Scientist: The binder covers a largely helical patch, with an adjoining loop, on a BRO family protein from Dolichospermum. The target sequence, possibly a single domain, is: MNMINISLFKFGTKALEVVIIDNAPWFNASQVAKALGYTNPSEAIQDNVSAKYIRELDMCRPGKKPLFISQEGIEMLVLNSILPKAREFAALLDIKIKTLRSEQNYIGIISSALRKFSPVYQFFINGYRIDLYFPKYLIAVECDEYGHRDRDSIAEQSRQDAITKALGCSFIRFNPHQNGFNIGEVINDILLLIDTKLV

The starting antibody Fv, with VH and VL each numbered sequentially, is: VH: EVQLQQSGAELVKPGASVKLSCKASGYTFTRYLIHWVKQRPGRGLEWIGRIYVGLDYAKYNLKFKSKATLTVDKPSSTAYMQLSSLTSEDSAVYYCARSGFLGKWNLDYWGQGTTLTVSS VL: QAVVTQESALTTSPGETVTLTCRSSTGAVTTSNYANWVQEKPRHLFTGLIGGTSKRFPGVPARFSGSLIGNKAALTITGAQTEDEAIYFCALRTSDEIVFGGGTKLTVL

Folding the sequences together gives this model.
Amino acid sequence: MNMINISLFKFGTKALEVVIIDNAPWFNASQVAKALGYTNPSEAIQDNVSAKYIRELDMCRPGKKPLFISQEGIEMLVLNSILPKAREFAALLDIKIKTLRSEQNYIGIISSALRKFSPVYQFFINGYRIDLYFPKYLIAVECDEYGHRDRDSIAEQSRQDAITKALGCSFIRFNPHQNGFNIGEVINDILLLIDTKLV
Amino acid sequence: EVQLQQSGAELVKPGASVKLSCKASGYTFTRYLIHWVKQRPGRGLEWIGRIYVGLDYAKYNLKFKSKATLTVDKPSSTAYMQLSSLTSEDSAVYYCARSGFLGKWNLDYWGQGTTLTVSS
Amino acid sequence: QAVVTQESALTTSPGETVTLTCRSSTGAVTTSNYANWVQEKPRHLFTGLIGGTSKRFPGVPARFSGSLIGNKAALTITGAQTEDEAIYFCALRTSDEIVFGGGTKLTVL
């Protein structure tokens, strides 16, 4: 099945569709242009973004295939804008992208360190994406985002409950911005949990 | 410390081309823009254009669009401006100046200038 | 093409407050013109002072401030010093381009 895994990237009250292609985020072009304050998103993309930073993706939905732009495409769109919203949005988005890359780095470290336990990166189940999954041991590992957990706590618990019901898995969650964070302690927690499952 | 070190004075013939350099140090070169500015006595300053280093993405003053070409070499942290089909009107001091991505019109650091003399 | 106009020369004394102005032929200067102020001292020594109308760059003395006054961008030097004797250029964003003023020669006597 050739499904494209879509995530939502929340930014205040706006949500941007994000697809990971070649380990890099690509954003729904129309949604970015609207967030930057363009009244004609299609024209803004056409006029301001080089074709190499634009991809048309088949989302298997009715209608035209949406365009996605890379981070470089967003930078080009911002560089060509005089809109005050563009600078504000770009500053906040740059912080969020740096946070996302930090989270991917830690998941990559765990995956490499525990490779012998056959982890699966970005495991897809029932419309949900798990950052790292150990199928043999039924362990889901996730890196929590900085700064928005209280607002999403009910929705996140419902997601975790649905995944737990579907897989029968345990969750290990970590926040790299937490005081006293140590990636080695996270790896040890996973190892201890694996050990309890080798009965 | 941020520094922009420009190449030395140039003496060239009419009709030739010249490539001026601006070597950056003390900051992350690919996260900034380099602007180029022309100064002639009594004529003030003229903005030639800018290049965003990270994307090799240049924009030009319309007046200079057929005269100047802006490029970068990321490994050496060096920006270049090539001036073509030189005439006596191109004799000037040329500066590079830096701006940040979010403050793309804010020219905070300047190079020392390169004097170009076009002599028949 | 827009024309950016500055006073050609101003004279002040140490300790005095002096204001340089910068106007555009296309209309009132606003924050969307992102006014810059740049100091030129002898031997082509250029130093950025102010960007985005009022944002002082790191290391620039606090006596320099930028603002909008009426329809113009303004650079105010509060308590001018003898080392402030220089040429001051403003630059305004106009469309996708930057346009410089002719420069103001400030003399501090």

Colleague: On that patch, target Val78 and Leu79 offer hydrophobic surface, with Glu75, Arg87 and Asp94 supplying charges nearby. All structures and binding effects here are computed, and none has been tested experimentally.

Scientist: Give me a call on VH F101Y, L102Y and G103D together: keep, cut, or indifferent?

Colleague: Cut; predicted binding worsens. In the starting design's CDR-H3, Phe101 rests against target Glu75, Val78 and Leu79, Leu102 covers Ala90 and Ala91, and Gly103 makes no lasting contact. The variant cannot be placed reliably, so its contacts offer no explanation.

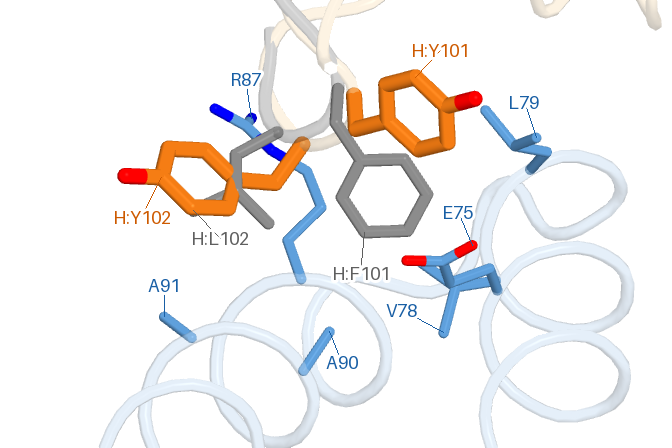
VH F101Y and L102Y overlaid on the earlier pose near target Leu79 and Ala90, with old side chains gray, new ones orange and target residues blue. Only one of the repeated predictions is pictured each time, with dashes for its possible hydrogen bonds; only those that persist from model to model count as bonds in the text.

Scientist: Suppose I say VH F101Y and L102Y, without the aspartate, would impair recognition. True?

Colleague: True, recognition is predicted to suffer, again without a dependable pose. Both substitutions add hydroxyls to hydrophobic contacts, but I cannot separate their effects.

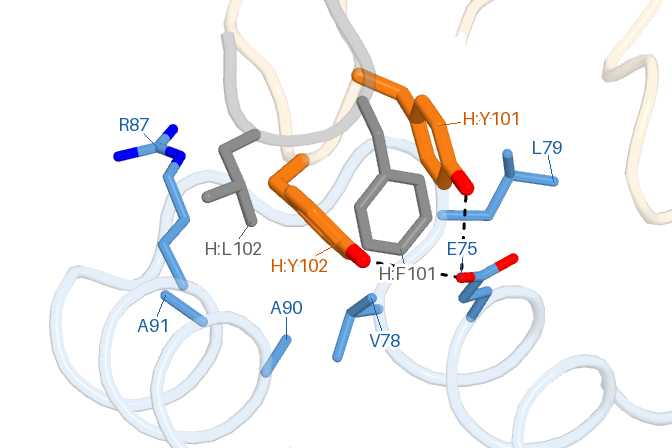
VH F101Y and L102Y beside target Glu75, Leu79, Ala90 and Ala91.

Scientist: Would the binder bind better or worse after VH Y52F and L102V?

Colleague: Worse, the prediction suggests. Tyr52 in CDR-H2 lies against target Glu75 and Leu79. Phenylalanine removes its hydroxyl, while valine shortens the reach from VH 102 toward the target alanines. Either might matter, but the pose is too uncertain to tell.

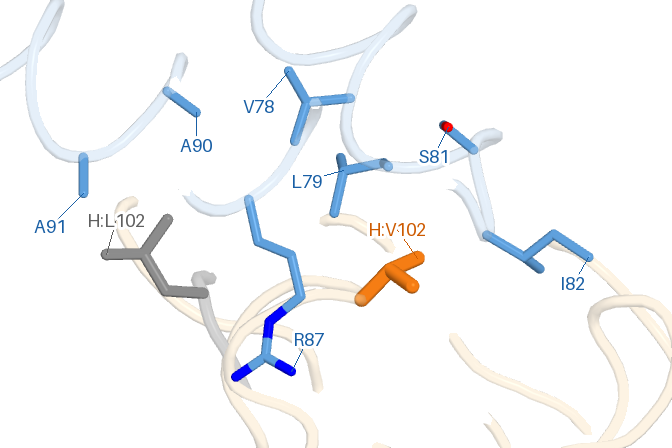
VH L102V overlaid on the earlier pose near target Ala90 and Ala91.

Scientist: Do VH L102Y, G103D and K104H reduce affinity?

Colleague: No, they raise predicted affinity, making this the incumbent, our best design so far. Tyr102 still covers the alanines and adds hydrogen bonds to target Asp94 and, through backbone, Arg87. Asp103 only grazes Arg87. Lys104 bonded to the backbone of Val78, Leu79 and Ser81; histidine retains just the Leu79 bond and packing.

Elsewhere, VL Tyr34 gains a bond to the target's Ile82 backbone, VH Arg31 trades Asp94 for Glu75, and VH Tyr57 stops packing against Asn80. Removing a lysine near Arg87 may help, though no substitution is isolated.

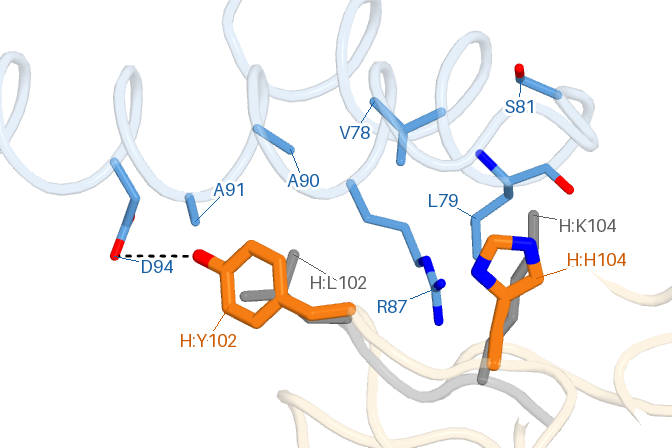
VH K104H and L102Y with target Leu79, Arg87 and Asp94.

Scientist: Your call on VH R31Y, Y52W and F101Y?

Colleague: Cut; predicted binding worsens sharply. The incumbent contacts target Glu75 with all these residues: Arg31 in CDR-H1 by a salt bridge, Tyr52 by a hydrogen bond and packing, and Phe101 by packing. Losing the charge and adding bulk could disrupt that cluster, but no credible pose emerges to confirm it.

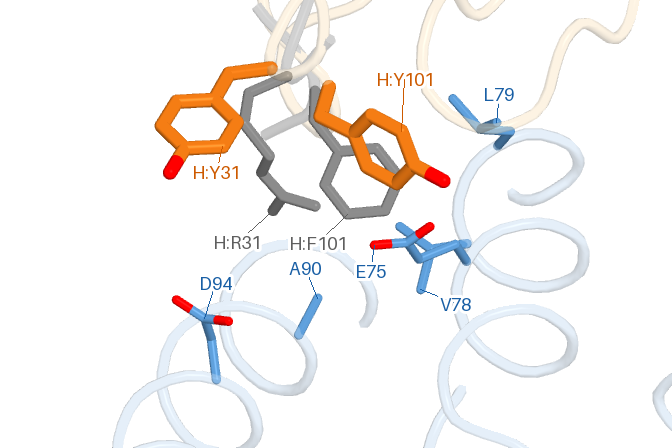
VH F101Y and R31Y overlaid on the earlier pose near target Glu75 and Asp94.

Scientist: VH D56E, F101L and H104D would impair recognition. True?

Colleague: Not true; predicted recognition improves greatly, and this becomes the incumbent. Asp104 gives up histidine's backbone bond to target Leu79, keeps the packing and forms a salt bridge with Arg87. Leu101 holds Glu75 and Leu79 but lets go of Val78. VH 56 has no stable contact before or after.

Meanwhile, VH Arg31 regains Asp94, VH Lys59 bonds to the Leu79 backbone, and VH Tyr102 packs against Asp94. Pairing an acid with Arg87 is a plausible contributor, although the gain belongs to the whole set.

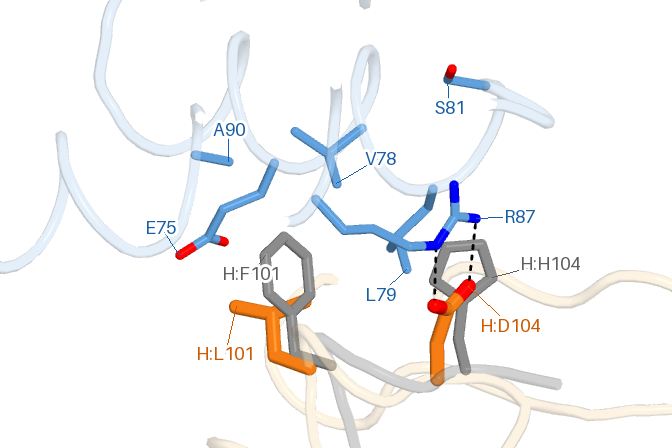
VH F101L and H104D with target Glu75, Leu79 and Arg87.

Scientist: Better or worse after VH L101Y and VL S32D?

Colleague: Much worse, by the prediction. Leu101 sits against target Glu75 and Leu79, while Ser32 in CDR-L1 brushes Ile82 and Pro84. A charge beside those nonpolar residues could be costly, but without a trustworthy pose that is conjecture.

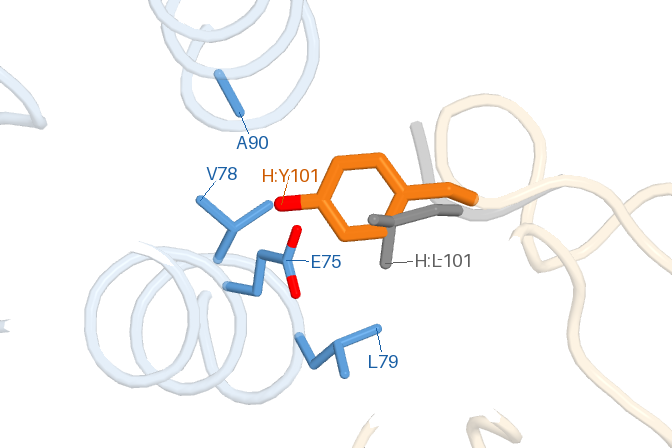
VH L101Y near target Glu75, Val78 and Leu79.

Scientist: Do VH F29D and L101Y reduce affinity?

Colleague: No, predicted affinity rises, and both pass into the new incumbent. Tyr101 keeps leucine's contacts and recovers target Val78, consistent with a larger ring filling the space. VH Tyr102 also regains a hydrogen bond to Asp94. VH 29 has no lasting target contact as either residue, so its role is unexplained.

Tyrosine evidently can fit at 101, depending on the accompanying substitutions. That casts suspicion on VL S32D in the previous round, though F29D differs too.

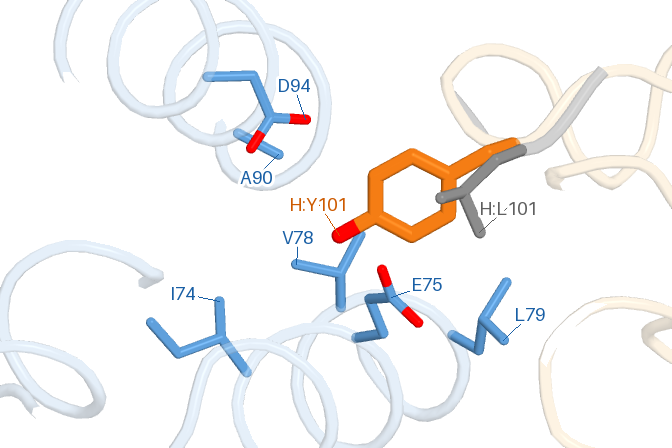
VH L101Y with target Glu75, Val78 and Leu79.

Scientist: Keep, cut, or indifferent on VH Y101F and Y102K with VL T31H?

Colleague: Cut; modelled binding falls steeply. Phe101 touches the same residues as tyrosine. Lys102 makes a salt bridge with target Asp94 and stays against Ala91, but loses Ala90 and the packing on Asp94. VL His31 loses threonine's faint contact with Pro84. Perhaps an exposed charge pair cannot repay the lost coverage of the helix.

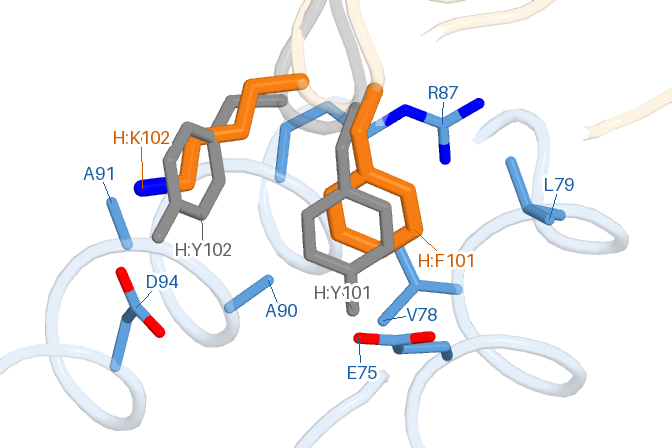
VH Y101F and Y102K with target Leu79, Ala90, Ala91 and Asp94.

Scientist: VH D104L with VL R93K and D96G would impair recognition. True?

Colleague: True, it is expected to weaken. Leu104 packs against target Leu79 and Arg87 but cannot form aspartate's salt bridge. In CDR-L3, Lys93 only skims Ile82, where arginine packed, and position 96 has no stable contact either way. Both the lost charge pair and the looser packing could contribute.

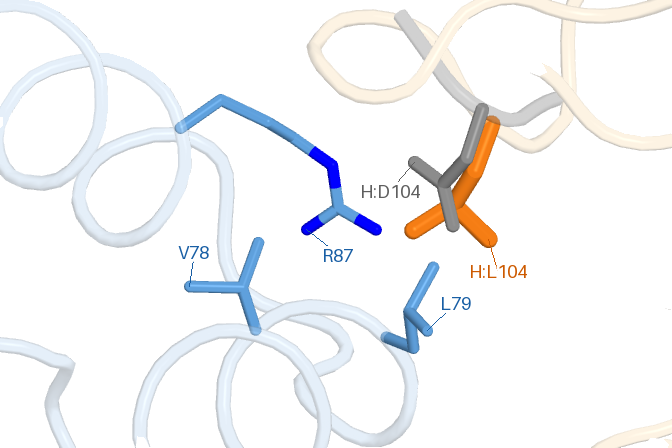
VH D104L with target Val78, Leu79 and Arg87.

Scientist: Would it bind better or worse after VH L55Y and Y102F?

Colleague: Worse, apparently, in the model. Phe102 preserves the packing but lacks the hydroxyl that bonds to target Asp94. In CDR-H2, Leu55 touched Glu72; tyrosine instead lies against Glu75 and Met76 and bonds to the Met76 backbone. VH Tyr57 loses Met76, so the new ring may merely displace a useful neighbor.

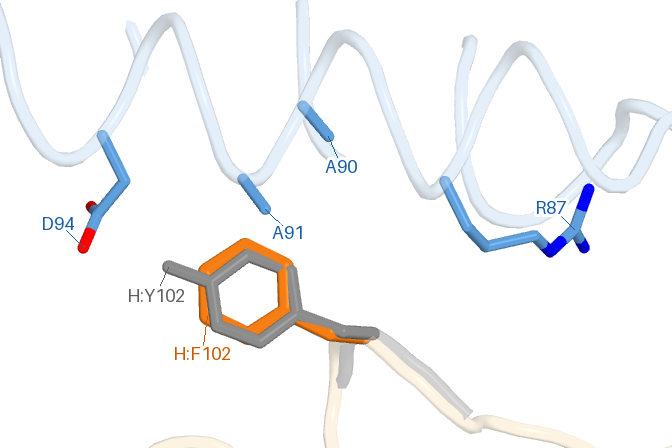
VH Y102F with target Ala90, Ala91 and Asp94.

Scientist: Do VH Y102I and VL T31S reduce affinity?

Colleague: No, predicted affinity stays about level, and the incumbent stands. Ile102 gives up target Asp94, keeps both alanines and adds packing against Arg87. VL Ser31 grazes Pro84 as threonine did. The Asp94 hydrogen bond thus seems dispensable, perhaps when other packing compensates.

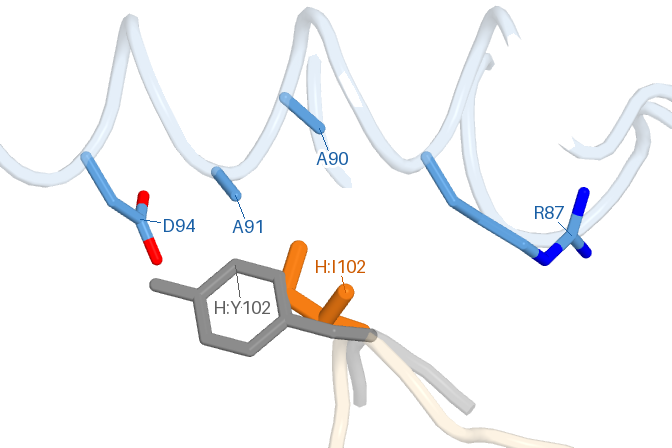
VH Y102I with target Arg87, Ala90, Ala91 and Asp94.

Scientist: What is the call on VH R31K, Y101W and Y102R?

Colleague: Cut; predicted binding worsens greatly. Lys31 pairs only with target Glu75, whereas arginine's broader charged group also reached Asp94. Trp101 trades Val78 for Ala90. Arg102 forms a salt bridge with Asp94 and keeps Ala91 but uncovers Ala90, echoing lysine there. Any of these could share the blame.

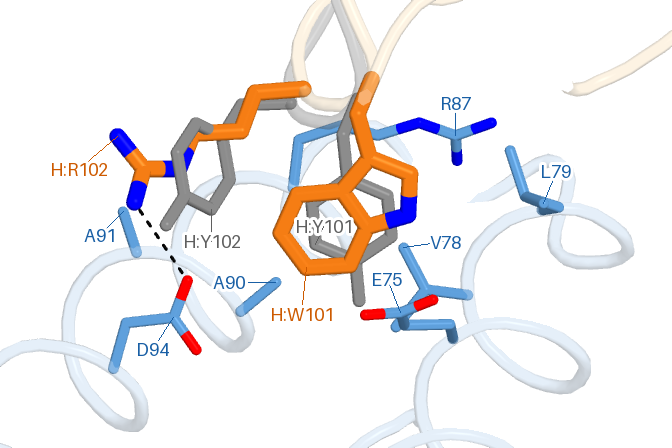
VH Y101W and Y102R with target Val78, Ala90 and Asp94.

Scientist: VH R31H, Y52E and Y101F would impair recognition. True?

Colleague: True, and severely, according to the prediction. Mostly neutral histidine is a poor substitute for Arg31 between target Glu75 and Asp94. Glu52 puts an acid where tyrosine bonded to Glu75, inviting repulsion, while Phe101 drops a hydroxyl. With no reliable pose, this reasoning rests on chemistry alone.

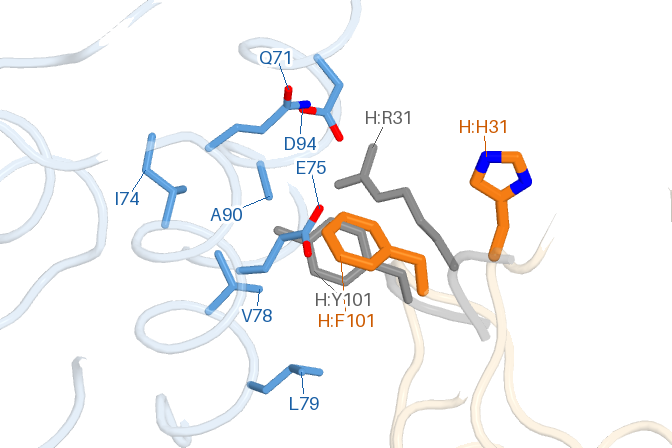
VH Y101F and R31H overlaid on the earlier pose near target Glu75 and Asp94.

Scientist: Better or worse after VH L33Y and Y57K with VL Y34E?

Colleague: Far worse, as modelled, and the binder shifts. VH 33 only brushes target Leu79 as either residue. Tyr57 packed against Met76 and Asn80 and bonded to Asn80; lysine touches Leu79 instead. VL Tyr34 packed against Pro84 and Arg87 and bonded to Arg87 and the Ile82 backbone; glutamate leaves them all to pair with target Lys52.

VH Leu55 picks up Leu79, but VH Arg31 loses Glu75, VH Arg50 its Leu79 backbone bond, and VH Lys59 its Asn80 bond. The two replaced tyrosines probably help anchor the pose.

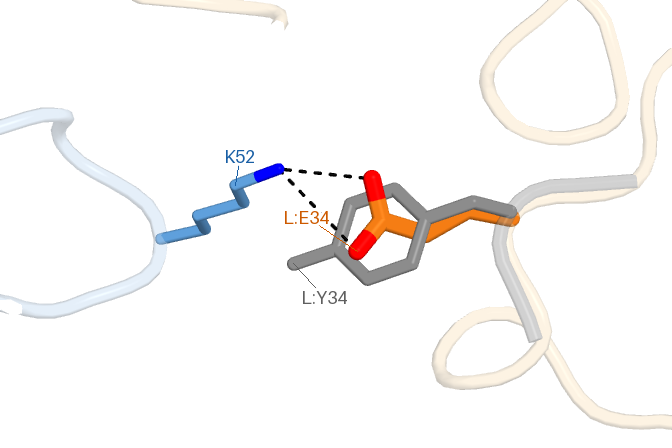
VL Y34E near target Lys52, with the old binder overlaid on the new pose.

Scientist: Which design comes out best overall?

Colleague: The incumbent from round eight, carrying VH F29D, D56E, F101Y, L102Y, G103D and K104D. Its predicted binding is far better than the start's, with moderate confidence in the interface. Its sequence is: VH: EVQLQQSGAELVKPGASVKLSCKASGYTDTRYLIHWVKQRPGRGLEWIGRIYVGLEYAKYNLKFKSKATLTVDKPSSTAYMQLSSLTSEDSAVYYCARSGYYDDWNLDYWGQGTTLTVSS VL: QAVVTQESALTTSPGETVTLTCRSSTGAVTTSNYANWVQEKPRHLFTGLIGGTSKRFPGVPARFSGSLIGNKAALTITGAQTEDEAIYFCALRTSDEIVFGGGTKLTVL

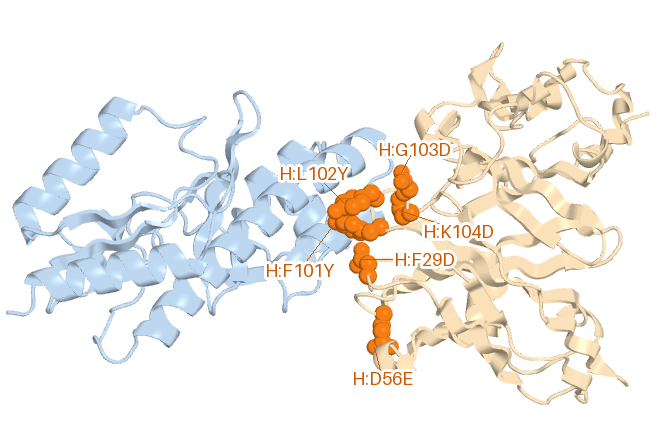
The final complex, with the target pale blue, the binder pale orange and side chains that differ from the start as orange spheres.

Scientist: So what does this target want from a binder?

Colleague: The predictions favor packing around target Leu79, with matched charges nearby. That means tyrosine at VH 101 over Val78 and Leu79, though its success depends on context, and tyrosine or isoleucine at VH 102 covering Ala90 and Ala91. They favor aspartate at VH 104 facing Arg87, and arginine at VH 31 spanning Glu75 and Asp94.

The favored designs also retain tyrosines at VH 52, VH 57 and VL 34 for packing and hydrogen bonding. VH Arg50 and Lys59 bond to the Leu79 backbone, VH Leu55 rests on Glu72, and VL Arg93 rests on Ile82.

The predictions argue against positive residues at VH 102, replacing VH Arg31, swapping those tyrosines for charged residues, and possibly an acid at VL 32. Since every round combines substitutions, each single-position preference remains an inference.